# Exploring a minibinder's interface with a PhnB-like protein

The starting design is an 86-residue minibinder that rests its strands and second helix against a PhnB-like domain-containing protein from Rhodocyclales.

Target sequence: MKVLTYLSFPGNCADALKFYESAIGARIKTLVPVKGSPLEKDLPPAMRDKVLHAEFEIGTDTLMASDALGEGAAPAMSGFSVTLNTDTPKEAERLFAALAMGGKITMPLAETYWAHRFGMLVDRYGMPWMFNCAKPMA

Starting design: GPTVGAAYYPRRRDAERSIERVRREIKEAFRARGQEISDEEIEIEVVPYEEDPYAAFIAVRIPKRRLSKENIRDVVNVLKMVAASQ

Binder residues A6, V47, F57 and A59 gather around P38 in a target loop, while binder T3 hydrogen-bonds to target D42. The binder's Y8 and Y49 meet the target's strands around V32. From the second helix, K69 reaches target E71 and K80 reaches target Y6. All structures here come from modelling, and their effects on binding are computed rather than measured.

## 1. P2Y/F57Q/K80W/A84G

What happens when P2Y/F57Q/K80W/A84G alters a loop, a strand and a helix together? The combination is predicted to be severely damaging, with no reliable bound arrangement. Losing the binder's F57 ring against target V32, S37, P38 and L52 may contribute, but no mutation can be singled out.

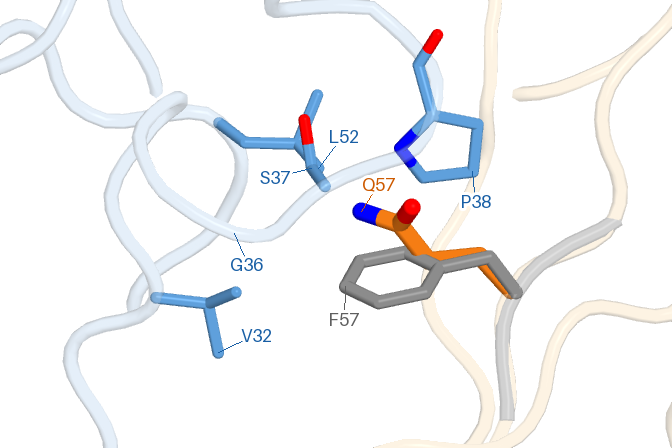
F57Q, overlaid on the earlier design's pose, with the old side chain gray, the new one orange and target V32, G36, S37, P38 and L52 blue. Each close-up shows one of several predicted models, with close polar atoms joined by dashes; the text follows the consensus of the predictions, so the two can differ.

## 2. F57L

Can leucine stand in for phenylalanine in F57L? The mutation is predicted to impair binding. Leucine still meets target S37 and L52 but misses V32 and P38, and binder A6 shifts from target P38 to L52. A broad ring probably spans this patch better than a branched chain.

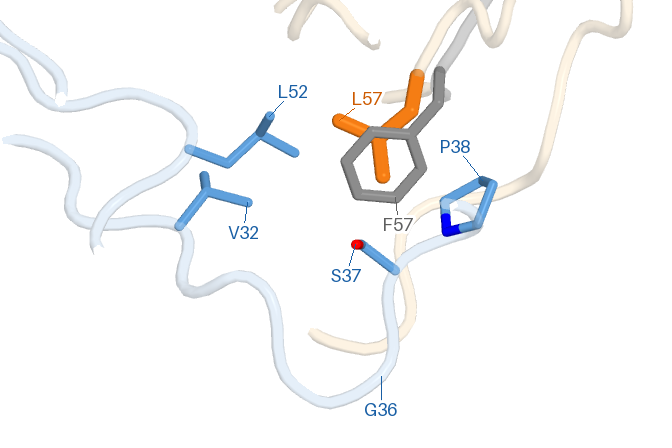
F57L beside target V32, G36, S37, P38 and L52.

## 3. A6S

How does the added hydroxyl of A6S fare? It is predicted to be tolerated. Serine seems small enough to keep alanine's place against target P38 and L39, although binder Y49 loses target V32. With no clear gain, alanine stays.

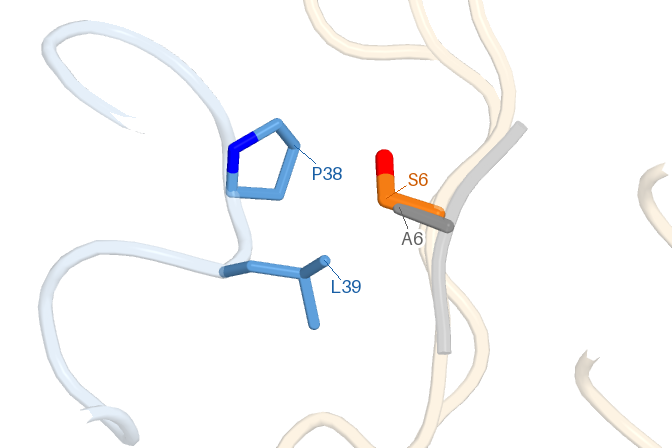
A6S beside target P38 and L39.

## 4. R73D

Does reversing a helix charge with R73D matter? Predicted binding is about the same. Arginine only grazes target G72 and aspartate makes no lasting contact, so little appears to be at stake in this design. The mutation is not kept.

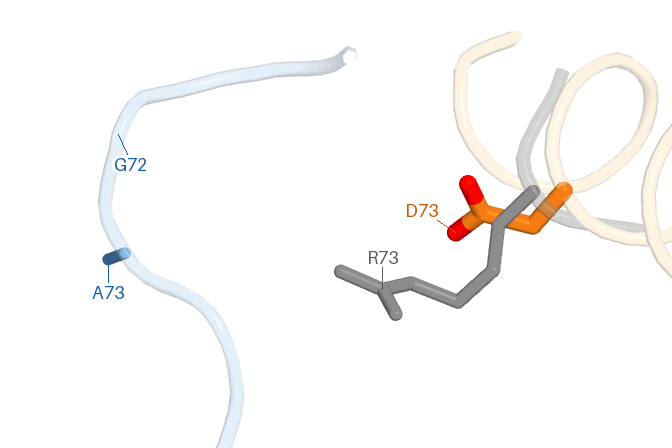
R73D near target G72 and A73.

## 5. A6N/F57I/K69R/K80S

What follows from changing both strands and helix with A6N/F57I/K69R/K80S? The variant is expected to be a far weaker binder, and it cannot be placed convincingly on the target. Binder A6 and F57 both lie against target P38, so replacing them may disrupt that fit, though the helix mutations could also contribute.

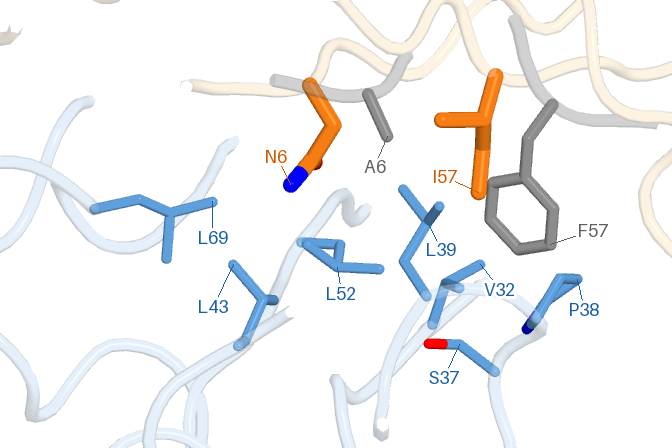
F57I and A6N with target residues including V32, S37, P38, L39 and L52.

## 6. Y8W

What does a larger ring do in Y8W? It is predicted to be tolerated, without enough benefit to be kept. Tryptophan covers target T30, V32 and H53 as tyrosine does, suggesting that either flat ring suits this surface. Binder R61 also comes near the similarly charged target K41.

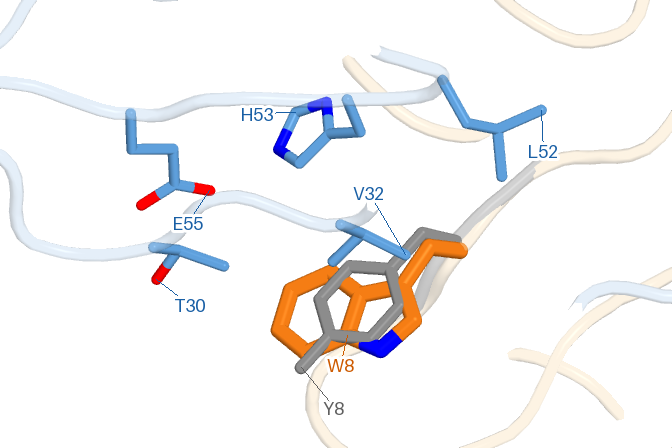
Y8W beside target T30, V32, L52, H53 and E55.

## 7. A84I

How does the helix respond to the extra bulk of A84I? The mutation is predicted to improve binding. Alanine hardly reaches target M64, whereas isoleucine nestles against both M64 and Y6, probably burying more nonpolar surface. This variant replaces the starting design as the best design so far.

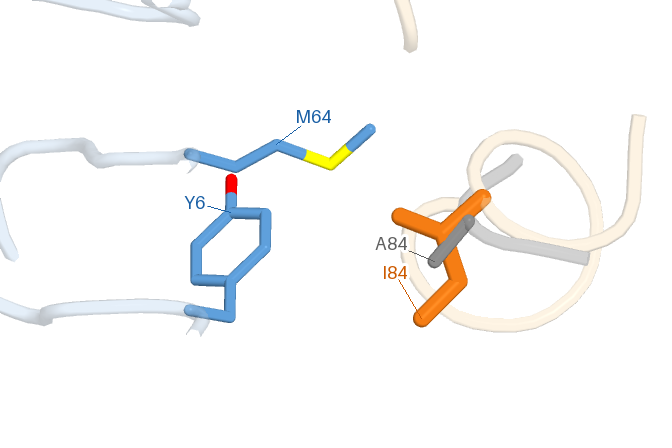
A84I beside target Y6 and M64.

## 8. T3K

What comes of T3K, which puts a positive charge beside target D42? Binding is predicted to be essentially unchanged. Lysine forms a salt bridge with D42 and a hydrogen bond to the target backbone at P38, but threonine's hydrogen bonds to D42 disappear. The exchange seems to balance out, and threonine remains.

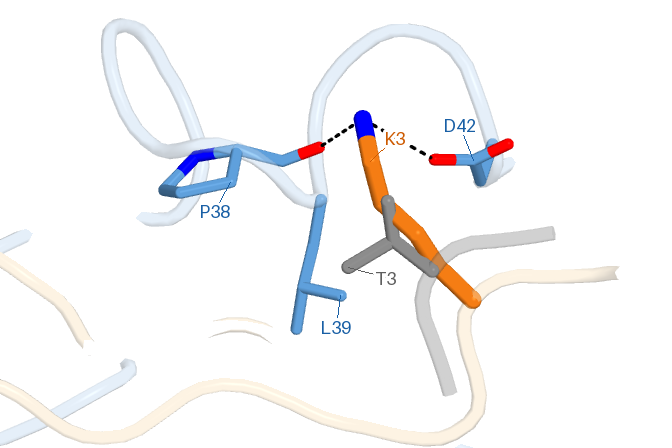
T3K beside target P38, L39 and D42.

## 9. Y8D

Can a short acid serve in place of a ring, as in Y8D? It is predicted to be highly damaging, leaving no dependable model of the complex. Aspartate probably cannot cover target T30, V32 and H53 as tyrosine and tryptophan do, and burying its charge would be costly.

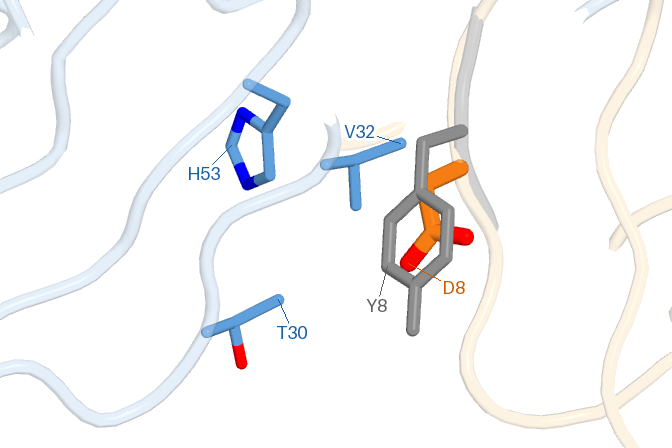
Y8D with target T30, V32 and H53.

## 10. F57L

How does F57L behave now that the binder carries I84? Again, a weaker binder is expected. This time leucine retains target S37 and P38 but loses V32 and L52, while binder A6 loses target P38. In both settings, leucine covers only part of phenylalanine's patch.

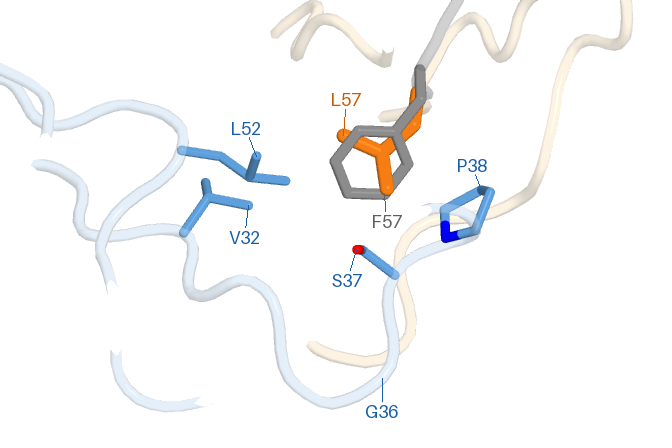
F57L with target V32, G36, S37, P38 and L52.

## 11. V4I/G5Y/Y8I/A59M

What if V4I/G5Y/Y8I/A59M reshapes the binder's strands? These mutations are predicted to impair binding greatly, and no trustworthy placement emerges. Added bulk might crowd target P38 and L39, and the ring facing target T30, V32 and H53 is gone. The effects cannot be separated.

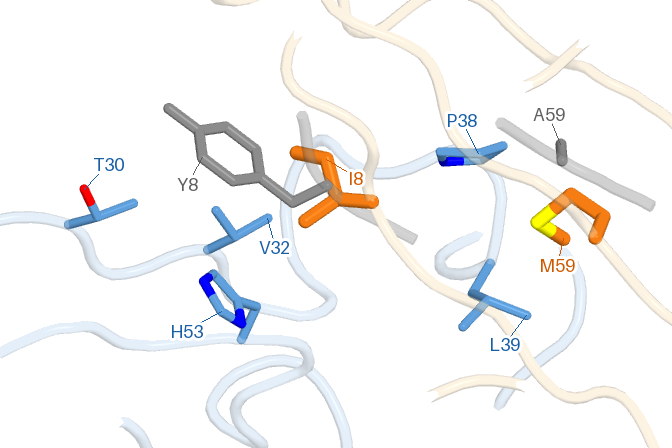
Y8I and A59M with target T30, V32, P38, L39 and H53.

## 12. R66E

Does R66E, a charge reversal in a binder loop, make a difference? It is predicted to be advantageous and joins the best design so far. Neither side chain holds a contact with the target. Binder P2 now settles against target D42, but the contacts offer no direct explanation.

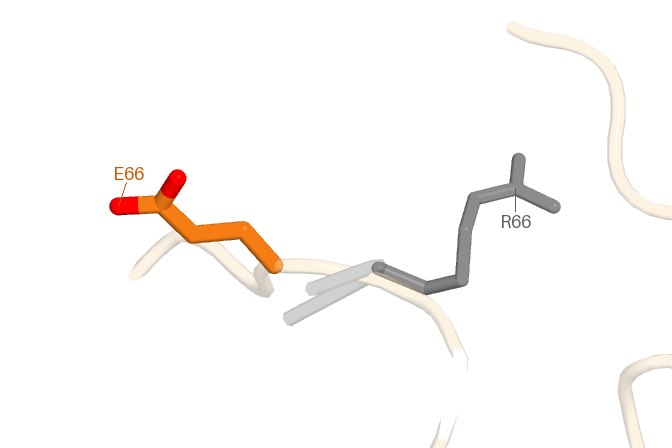
R66E, with no target residue close enough to draw.

## 13. E50K/K69R/I72L/N77R

What is the effect of E50K/K69R/I72L/N77R, which adds positive charge? A stronger binder is expected, and the whole set is carried forward. Binder K50 and R77 have no stable target partners, while R69 and L72 only brush the loop around target E71.

The new contacts come from their neighbors: binder R73 and V76 lie against target E71, and R73 hydrogen-bonds to its backbone. The helix may be better seated, though no single mutation can take the credit.

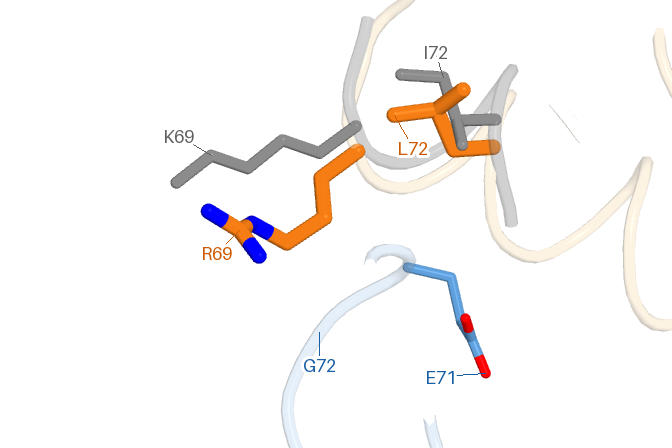
K69R and I72L near target E71 and G72.

## 14. K80E

What happens when K80E swaps a base for an acid? The swap is predicted to be damaging. Lysine lies against target Y6 and hydrogen-bonds to target S66, while glutamate keeps neither contact, perhaps because it is shorter and lacks lysine's donor group. Binder F57 also loses target L52, and some helix contacts with target E71 disappear.

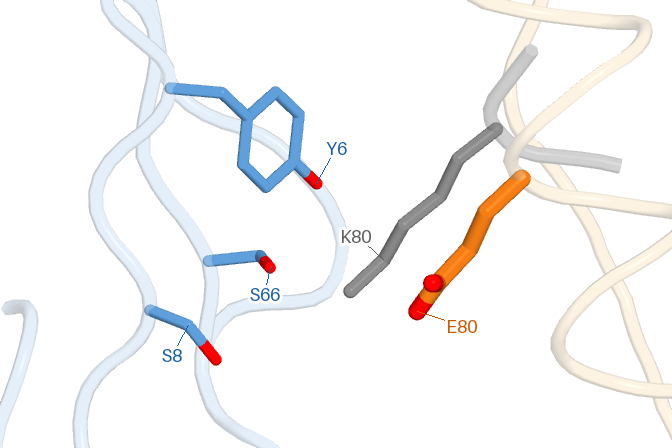
K80E near target Y6, S8 and S66.

## 15. A6V

How does a larger nonpolar side chain fare in A6V? It is predicted to impair binding. Valine keeps target P38 and L39 and adds L52, but binder F57 loses that same L52 and binder T3 loses P38. The branched side chain appears to gain its contact at its neighbors' expense.

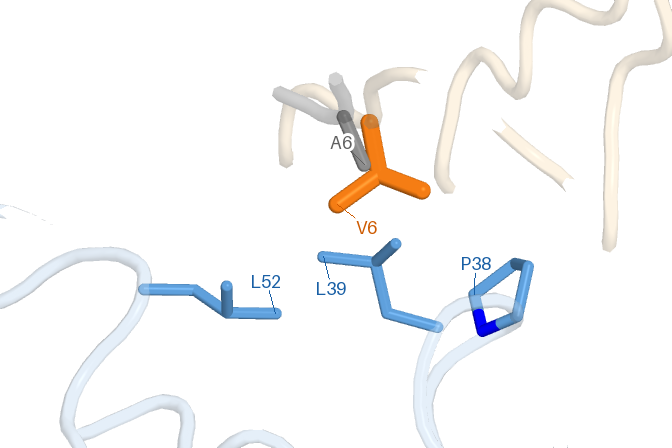
A6V beside target P38, L39 and L52.

## 16. G1A/P2A/Y49K/L72M

Where does G1A/P2A/Y49K/L72M leave the design? It is expected to be a much weaker binder. Binder M72 gains target G70 and E71, but position 49 lets go of target V32 and position 2 of target D42. Binder T3 also rearranges its contacts. Losing the tyrosine and proline packing is a plausible cause, though neither is tested alone.

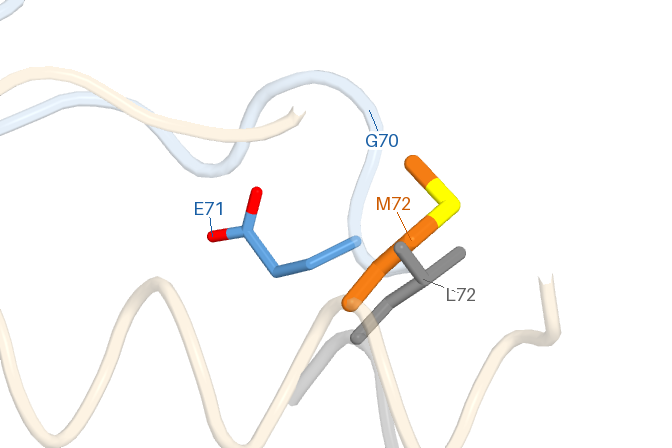
L72M beside target G70 and E71.

## 17. A6E

What does the charged side chain of A6E bring? It is predicted to be severely damaging. Glutamate hydrogen-bonds to target S37 and the backbone of target L39, and it touches L52. However, both it and binder T3 lose target P38, and the helix loses packing against target E71. The new bonds probably cannot repay the cost of fitting a long, charged group into a tight space.

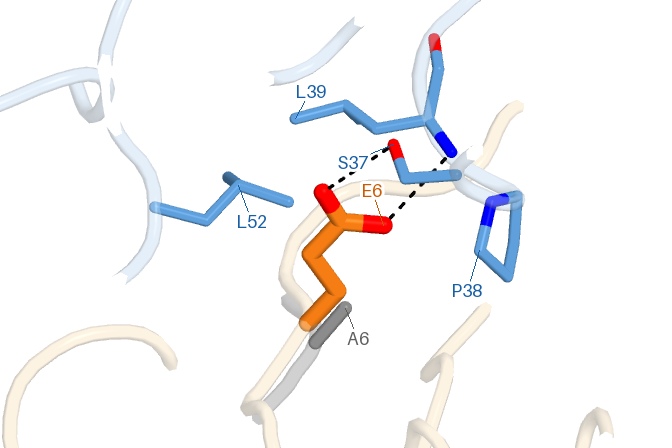
A6E beside target S37, P38, L39 and L52.

## What this target wants from a binder

The best design overall comes from trial 13. It carries E50K/R66E/K69R/I72L/N77R/A84I and is expected to be a far stronger binder than the start.

Final design: GPTVGAAYYPRRRDAERSIERVRREIKEAFRARGQEISDEEIEIEVVPYKEDPYAAFIAVRIPKRELSRENLRDVVRVLKMVAISQ

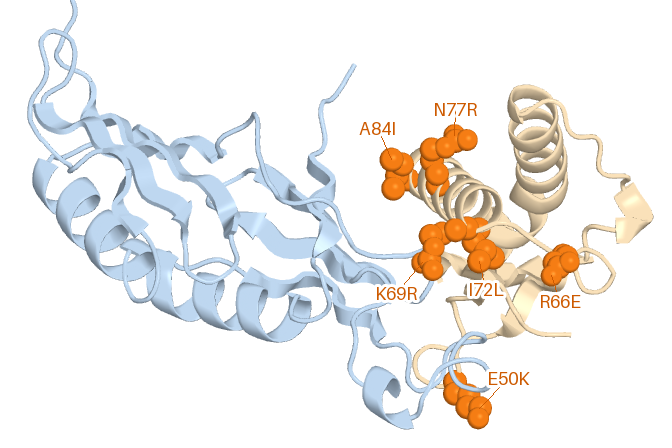
The final complex, with the target pale blue, the binder pale orange and side chains that differ from the start as orange spheres.

The predictions favor aromatic rings on the binder's strands: phenylalanine at 57 across target V32, S37, P38 and L52, and tyrosine or tryptophan at 8 over target T30, V32 and H53. Position 6 suits a small residue, alanine or serine, while position 3 can engage target D42 with threonine or lysine. Binder P2, V47, Y49 and A59 complete this surface, although their individual contributions are untested.

On the helix, the predictions favor isoleucine at 84 against target Y6 and M64, and lysine at 80 against target Y6 and S66. They also favor R66E, for unclear reasons, and E50K/K69R/I72L/N77R as a set. They argue against leucine at 57, valine at 6, and acidic side chains at 6, 8 or 80.